Researcher: The target is a bacterial zinc ribbon domain-containing protein, with this sequence: MGMSYEAICNDCGAKFTANEGGGFVFHLLHCDRCGAERAISFKEIGEPHLRYIKGLGVPYSGMTAEHDRHIQETYPGDPMDRDEYEAAVEQLCGQCECGGAYRFNAPPRCPECRSANLRKDPAARRICYD

The starting nanobody, numbered sequentially along its chain, is: QVQLVESGGGLVQAGGSLRLSCAASGSVSTIEIYGWYRQAPGKERELVAAIMRESPNTYYADSVKGRFTISRDNAKNTVYLQMNSLKPEDTAVYYCAAMISTNYRWYWGQGTQVTVSS

Predicted starting complex, target first:
Amino acid sequence: MGMSYEAICNDCGAKFTANEGGGFVFHLLHCDRCGAERAISFKEIGEPHLRYIKGLGVPYSGMTAEHDRHIQETYPGDPMDRDEYEAAVEQLCGQCECGGAYRFNAPPRCPECRSANLRKDPAARRICYD
Amino acid sequence: QVQLVESGGGLVQAGGSLRLSCAASGSVSTIEIYGWYRQAPGKERELVAAIMRESPNTYYADSVKGRFTISRDNAKNTVYLQMNSLKPEDTAVYYCAAMISTNYRWYWGQGTQVTVSS
């Protein structure tokens, strides 16, 4: 589902841990200005998540497959498409302390200079997470 | 902070069984999901099984379905992996893992070696 890796900023040389992608029960967004991470759980999202799952037509994950199928078969609300859902989640995440907005498609950024121009440290292992 | 300590690894013949245990301590109320990952030499770490702490939802990798069973005892803050019908391909270091609801990061134990001889 997601990945944690050591990043090196190509603009200033800073090294830091970057995370990309959510897991079984949460999404991970980044601030579009400073790159700060915001994890938001499906519980916190609430009904928009149920509507999204209803419209998905397949399980969200192997962990949630039975739950998702039950939602798809029995939840009475109208489905929500991906663009509508992501907009709702972004609104729920609120504003970053730096004044930017949390976005699904925003990349990690260097904490020192806010550059998105990053490379993975070839000497370090990456960690996949769910 | 959560600490995870695995036990129960060892050497076993193909077709045999092992039971892994993992004791969680520290801020255990923040654990949302327990997991067992494994890593064989030259391969990436892979999720083998997972269980939610507060509901019966489980996950199994296709390679272990029907042979492995994850379970938990919340009174003891302990998670288990019952591994049956072991194959040489199951040889790996097995890591207990927990995902924390405060930041949704996984935390890992030191791992326990499981070796399945043919």
């Amino acid at each position: 589902m997601g990945m944690s890796y050591e990043a090196i900023c190509n603009d200033c040389g800073a090294k830091f841990t970057a995370n990309e992608g959510g897991g079984f029960v949460f999404h991970l967004l980044h601030c579009d200005r400073c790159g700060a991470e915001r994890a938001i759980s499906f519980k916190e999202i609430g009904e928009p998540h149920l509507r999204y799952i209803k419209g998905l037509g397949v399980p969200y994950s192997g962990m949630t497959a039975e739950h998702d199928r039950h939602i798809q078969e029995t939840y009475p609300g109208d489905p929500m498409d991906r663009d509508e859902y992501e907009a709702a989640v972004e609104q729920l995440c609120g504003q970053c302390e730096c004044g930017g907005a949390y976005r699904f498609n925003a990349p990690p950024r260097c904490p020192e200079c806010r550059s998105a121009n990053l490379r993975k440290d070839p000497a370090a292992r990456r960690i996949c997470y769910d | 902070q959560v600490q995870l300590v695995e036990s129960g690894g060892g050497l076993v013949q193909a077709g045999g069984s092992l039971r892994l245990s993992c004791a969680a301590s520290g801020s255990v109320s923040t654990i949302e999901i327990y997991g067992w990952y494994r890593q064989a030499p030259g391969k990436e770490r892979e999720l083998v099984a997972a269980i939610m702490r507060e509901s019966p939802n489980t996950y199994y990798a296709d390679s272990v379905k029907g042979r492995f069973t994850i379970s938990r005892d919340n009174a003891k803050n302990t998670v288990y992996l019952q591994m049956n019908s072991l194959k040489p391909e199951d040889t790996a270091v097995y890591y207990c893992a927990a995902m924390i609801s405060t930041n949704y990061r996984w935390y890992w134990g030191q791992g326990t070696q499981v070796t399945v001889s043919s």

Modeller: All the structures and changes in binding here come from prediction, not measurement.

Researcher: What does W106F do in the binder's CDR3?

Modeller: It is predicted to be helpful. Trp106 packs against the target's Tyr129 and Asp130, and Phe106 keeps both while also reaching Phe26. The binder's Tyr37 gains a hydrogen bond to the Asp130 backbone, though its Tyr104 loses the target's Val25. The smaller ring may fit more easily among the target's aromatic side chains. This variant becomes the parent sequence.

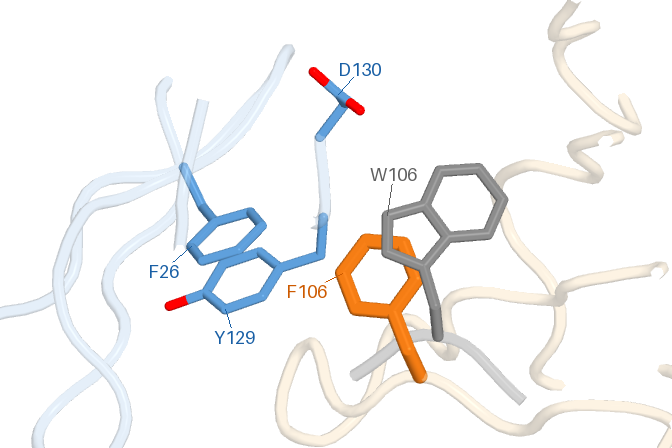
W106F is shown with the old side chain in gray, the new one in orange, and the target's Phe26, Tyr129 and Asp130 in blue. Only one of the repeated predictions is pictured each time, with dashes for its possible hydrogen bonds; only those that persist from model to model count as bonds in the text.

Researcher: And R105N, next door?

Modeller: The calculation disfavors it. The binder's Arg105 forms a salt bridge with Glu37 on a target strand, whereas the short, neutral asparagine makes no lasting contact. The binder's Ile33 also slips off the target's Val25. Losing the charge pair is the likely cost, and arginine stays.

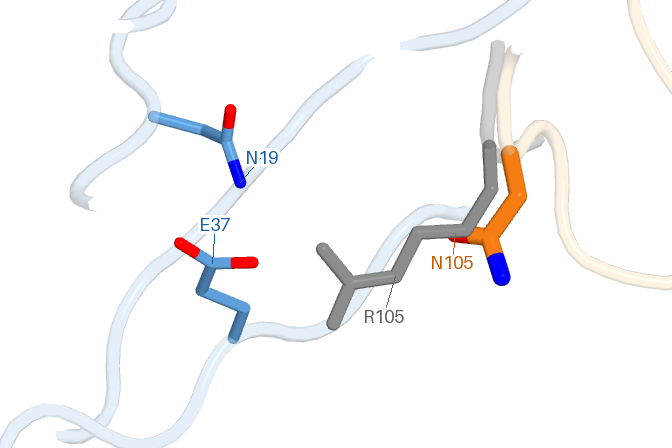
R105N is shown beside the target's Asn19 and Glu37.

Researcher: How about M99L, also in CDR3?

Modeller: That mutation is favored by the calculation. Met99 lies against the target's Val25 and Phe26, and leucine touches only Phe26. The binder's Tyr104 regains Val25 but gives up a hydrogen bond to the target's Ser41. These exchanges don't clearly explain the gain, although a less flexible hydrophobic side chain may suit Phe26. Leu99 joins Phe106 in the parent sequence.

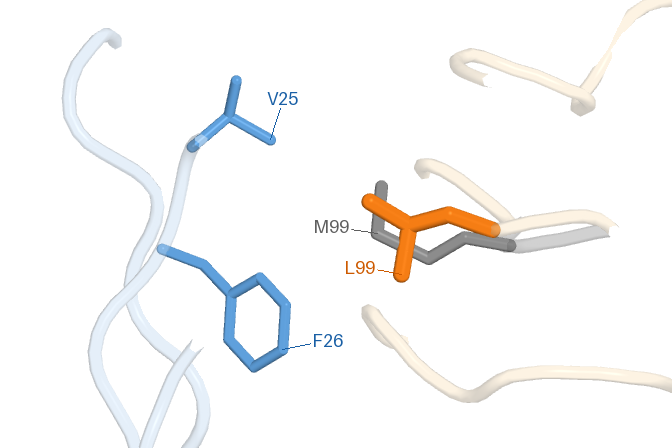
M99L is shown with the target's Val25 and Phe26.

Researcher: What happens with I51V in CDR2?

Modeller: It is predicted to be harmless, with no real gain. Isoleucine and valine both just graze the target's Met63, so removing one carbon changes little. The parent sequence keeps isoleucine.

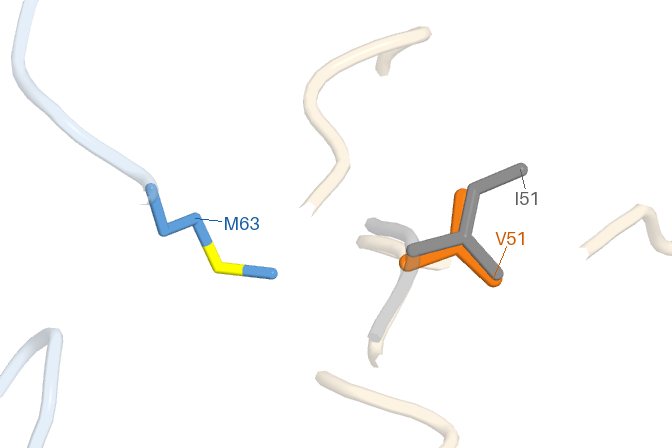
I51V is shown near the target's Met63.

Researcher: Back in CDR3, what about R105G?

Modeller: It is strongly disfavored, and the calculation gives no reliable placement for the binder. Glycine has no side chain to pair with the target's Glu37. It may also loosen the loop, which could be why it fares worse than asparagine.

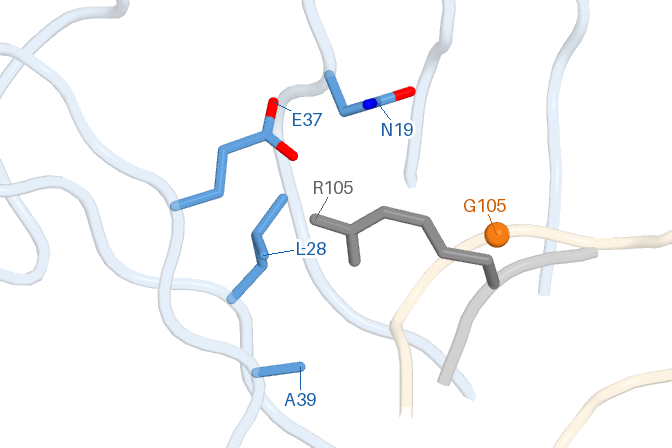
R105G is overlaid on the parent's pose, with the target's Asn19, Leu28, Glu37 and Ala39.

Researcher: Suppose we combine N57Y/Y59A/Y104E?

Modeller: Together they are predicted to be very harmful, leaving the binding pose uncertain. In the parent, CDR2's Asn57 only brushes the target's Met63, but Tyr59 covers the target's Phe24, Gly62 and Met63, and Tyr104 covers Val25, Phe26 and Ser41. Stripping two rings from largely nonpolar surfaces is a plausible cause, though the blame can't be divided among the mutations.

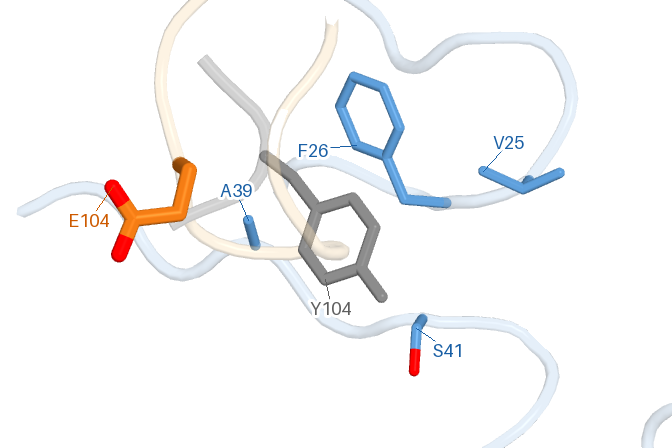
Y104E is overlaid on the parent's pose, with the target's Val25, Phe26, Ala39 and Ser41.

Researcher: And N57E by itself?

Modeller: The calculation is indifferent to it. Glutamate, like asparagine, hardly reaches the target's Met63, so this position seems peripheral enough to tolerate a charge. The binder's Ala50 comes to rest on Met63 without evident benefit, and the mutation isn't kept.

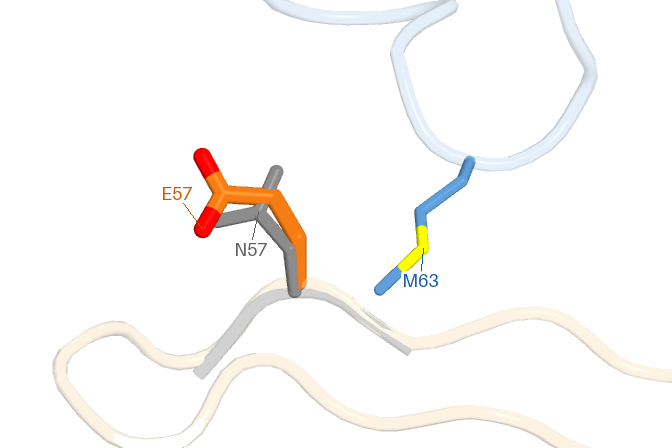
N57E is shown near the target's Met63.

Researcher: How does L99M/T102S/Y104F fare in CDR3?

Modeller: This variant is predicted to be harmful. Met99 again touches the target's Val25 as well as Phe26, and position 102 has no stable contact either way. Phe104 keeps the target's Phe26 and Ser41 but trades Val25 for Ala39, and the binder's Arg105 loses its salt bridge to Glu37. That loss and the reversal of M99L could both contribute, so we can't judge Phe104 alone.

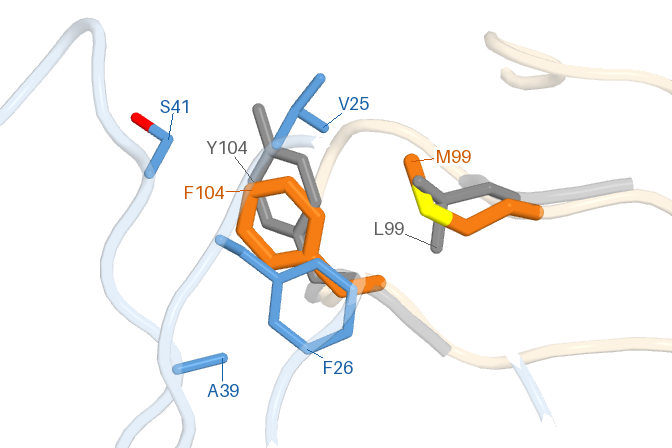
Y104F and L99M are shown with the target's Val25, Phe26, Ala39 and Ser41.

Researcher: What does the single mutation Y104N do?

Modeller: The calculation disfavors it heavily. Asn104 still touches the target's Phe26, and it packs on Ala39 and hydrogen-bonds to that residue's backbone, but it loses tyrosine's contacts with Val25 and Ser41. I infer that a small polar group can't replace a broad ring here, even with a new hydrogen bond.

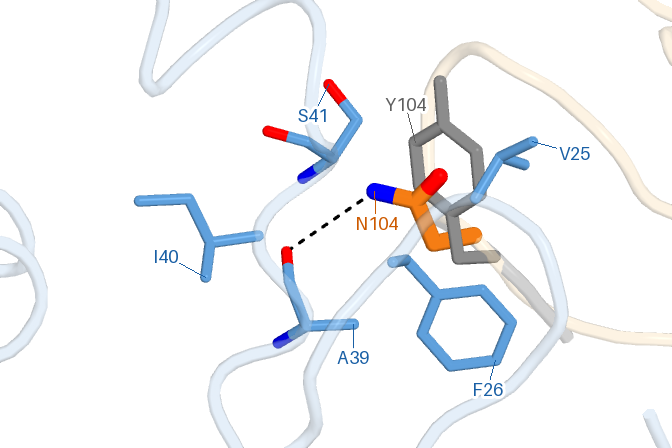
Y104N is shown with the target's Val25, Phe26, Ala39, Ile40 and Ser41.

Researcher: Turning to CDR1, what about I33W?

Modeller: It is predicted to be harmful. Ile33 sits against the target's Phe24, Val25 and Met63, and tryptophan exchanges Val25 for Asp130. The binder's Glu32 now packs on Val25 and forms a salt bridge with the target's Lys43, yet that doesn't compensate. The bulky ring probably fits this hydrophobic patch less well than isoleucine.

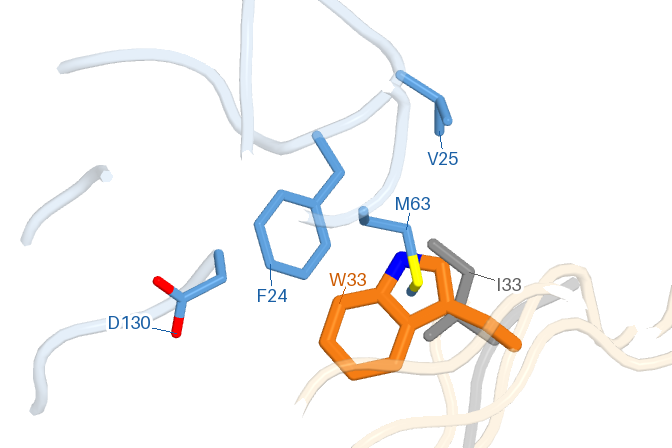
I33W is shown with the target's Phe24, Val25, Met63 and Asp130.

Researcher: And E32D/Y104D/F106W?

Modeller: That combination is sharply disfavored, with no dependable pose. It shortens Glu32, which only skims the target's Val25, and restores the less favored tryptophan at the site by Tyr129 and Asp130. It also puts a charge where Tyr104 covered Val25 and Phe26. Given Y104N, I suspect that change most, but it isn't isolated.

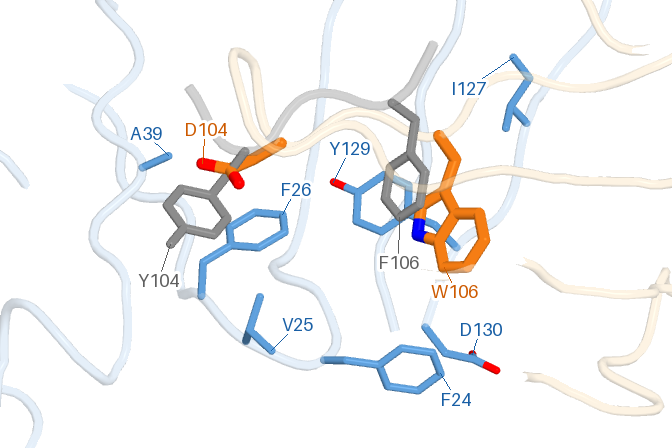
Y104D and F106W are shown with the target's Phe24, Val25, Phe26, Ala39, Ile127, Tyr129 and Asp130.

Researcher: What if we make L99V?

Modeller: The prediction is that it's harmful. Leu99 packs against the target's Phe26, while valine has no consistent contact. Methionine and leucine both reach that ring, so valine is probably too short.

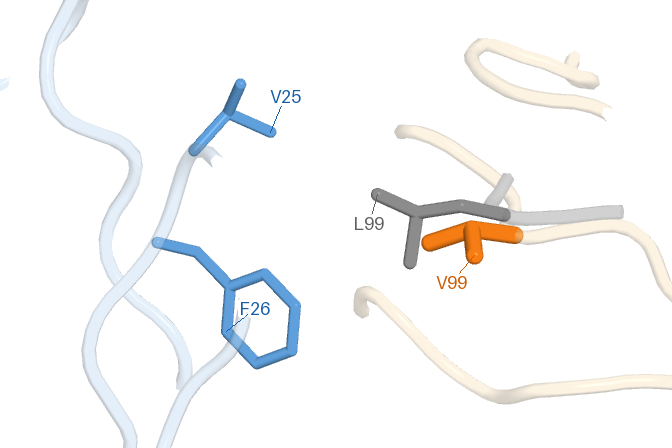
L99V is shown with the target's Val25 and Phe26.

Researcher: How about E32A in CDR1?

Modeller: It is disfavored by the calculation. Glutamate's faint contact with the target's Val25 disappears, and the binder's Tyr104 loses Val25 too. Glu32 may support the neighboring packing indirectly, but its own contact explains little.

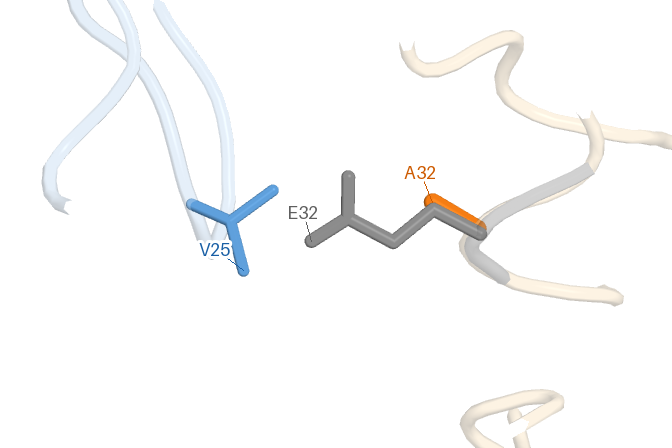
E32A is shown near the target's Val25.

Researcher: What comes of I33M/L99W/N103W?

Modeller: The set is predicted to be severely harmful, and its docking is uncertain. It replaces Ile33 on the target's Phe24, Val25 and Met63, Leu99 on Phe26, and Asn103, which scarcely meets Ala39. Two added tryptophans might crowd CDR3, but no one mutation can be singled out.

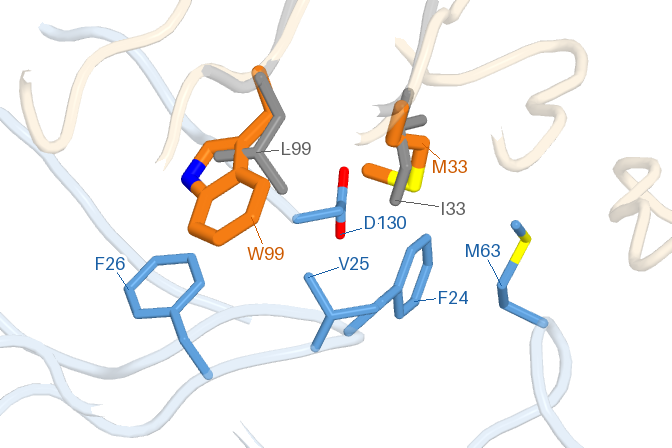
I33M and L99W are shown with the target's Phe24, Val25, Phe26, Met63 and Asp130.

Researcher: And Y59F/Y104T/F106G?

Modeller: The calculation strongly disfavors this variant and can't place it with confidence. Position 59, which faces the target's Phe24, Gly62 and Met63 in the parent, loses only a hydroxyl. CDR3, however, loses both the ring on Val25 and Phe26 and the ring on Tyr129 and Asp130. Those larger losses seem the likelier cause, though the mutations act together here.

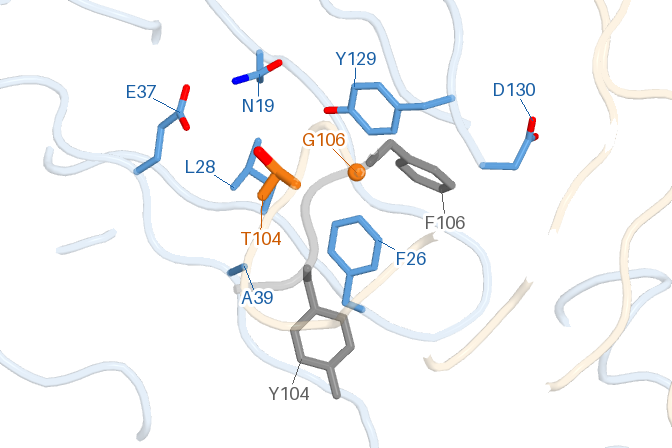
Y104T and F106G are overlaid on the parent's pose, with target residues including Phe26, Ala39, Tyr129 and Asp130.

Researcher: What about I51V/M52F/I100L?

Modeller: This variant is predicted to be helpful. In CDR2, Met52 touches only the target's Met63, whereas Phe52 spans Met63 and Val25, and the binder's Ala50 also settles on Met63. Position 51 still just grazes Met63, and position 100 in CDR3 has no persistent contact before or after. Since I51V alone was neutral, wider hydrophobic coverage by Phe52 is an attractive explanation, but its effect can't be separated from that of I100L. All three enter the parent sequence.

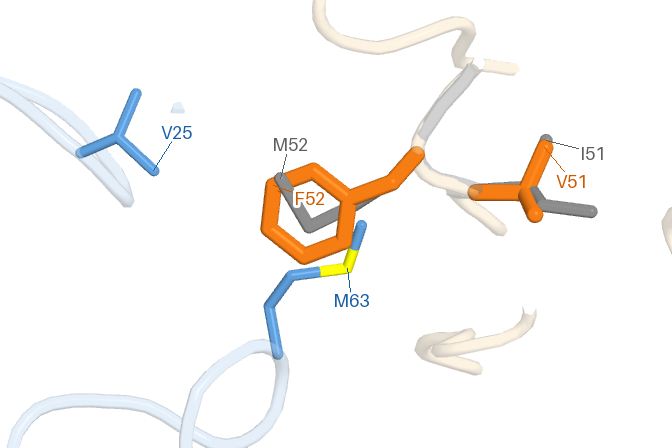
M52F and I51V are shown with the target's Val25 and Met63.

Researcher: From there, what does F52E/Y59D/Y104N do?

Modeller: It is predicted to be highly harmful, and no convincing pose emerges. Two acidic groups replace the rings that covered the target's Phe24, Val25, Gly62 and Met63, while asparagine replaces the ring on Val25, Phe26, Ala39 and Ser41. Burying charges there should be costly, but Y104N was already strongly disfavored alone, so the acids' share is unknown. The parent sequence stands.

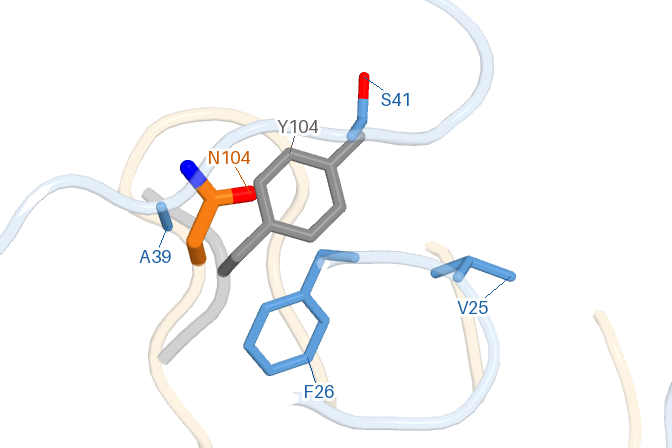
Y104N is overlaid on the parent's pose, with the target's Val25, Phe26, Ala39 and Ser41.

Researcher: Which design comes out best overall?

Modeller: The one carrying I51V/M52F/M99L/I100L/W106F. The calculation favors it over the start by a wide margin and models its interface confidently. Its sequence is: QVQLVESGGGLVQAGGSLRLSCAASGSVSTIEIYGWYRQAPGKERELVAAVFRESPNTYYADSVKGRFTISRDNAKNTVYLQMNSLKPEDTAVYYCAALLSTNYRFYWGQGTQVTVSS

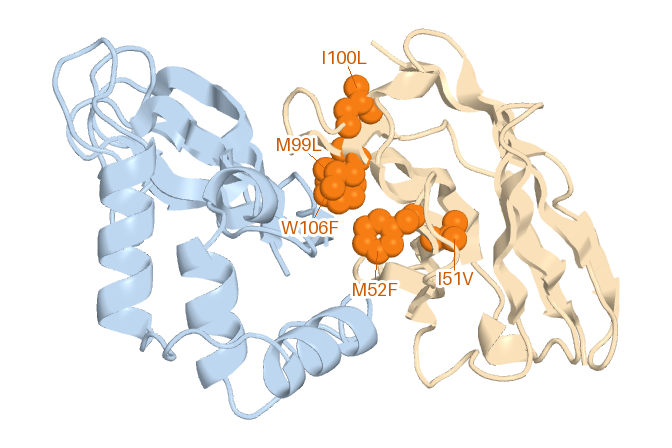
The whole final complex is shown with the target in pale blue, the binder in pale orange, and side chains that differ from the start as orange spheres.

Researcher: So what does this target want from a binder?

Modeller: The predictions favor well-fitted hydrophobic coverage of the target's loop residues Phe24, Val25 and Met63, along with the adjoining Phe26. On the binder, that means isoleucine over tryptophan at 33, and leucine over methionine or valine at 99. Tyr104 lies across the target's Val25, Phe26, Ala39 and Ser41, and phenylalanine is preferred to tryptophan at 106, against Phe26, Tyr129 and Asp130. The binder's Phe52 and Tyr59 complete the cover around Met63, though neither was changed alone.

Around that core, the predictions favor keeping the binder's Arg105 paired with the target's Glu37, and retaining Glu32. The modelled framework contributes too, although it was never varied: Tyr37 hydrogen-bonds to the target's Asp130, Glu44 pairs with Arg126, Leu47 rests on Phe24 and Asp130, and Arg45 and Trp108 pack on Ile127. Binder positions 51 and 57 appear more tolerant.

The changes to avoid, by these predictions, are small polar or charged replacements for the contacting rings, especially Tyr104, loss of the arginine at 105, and side chains too bulky for position 33 or too short for position 99.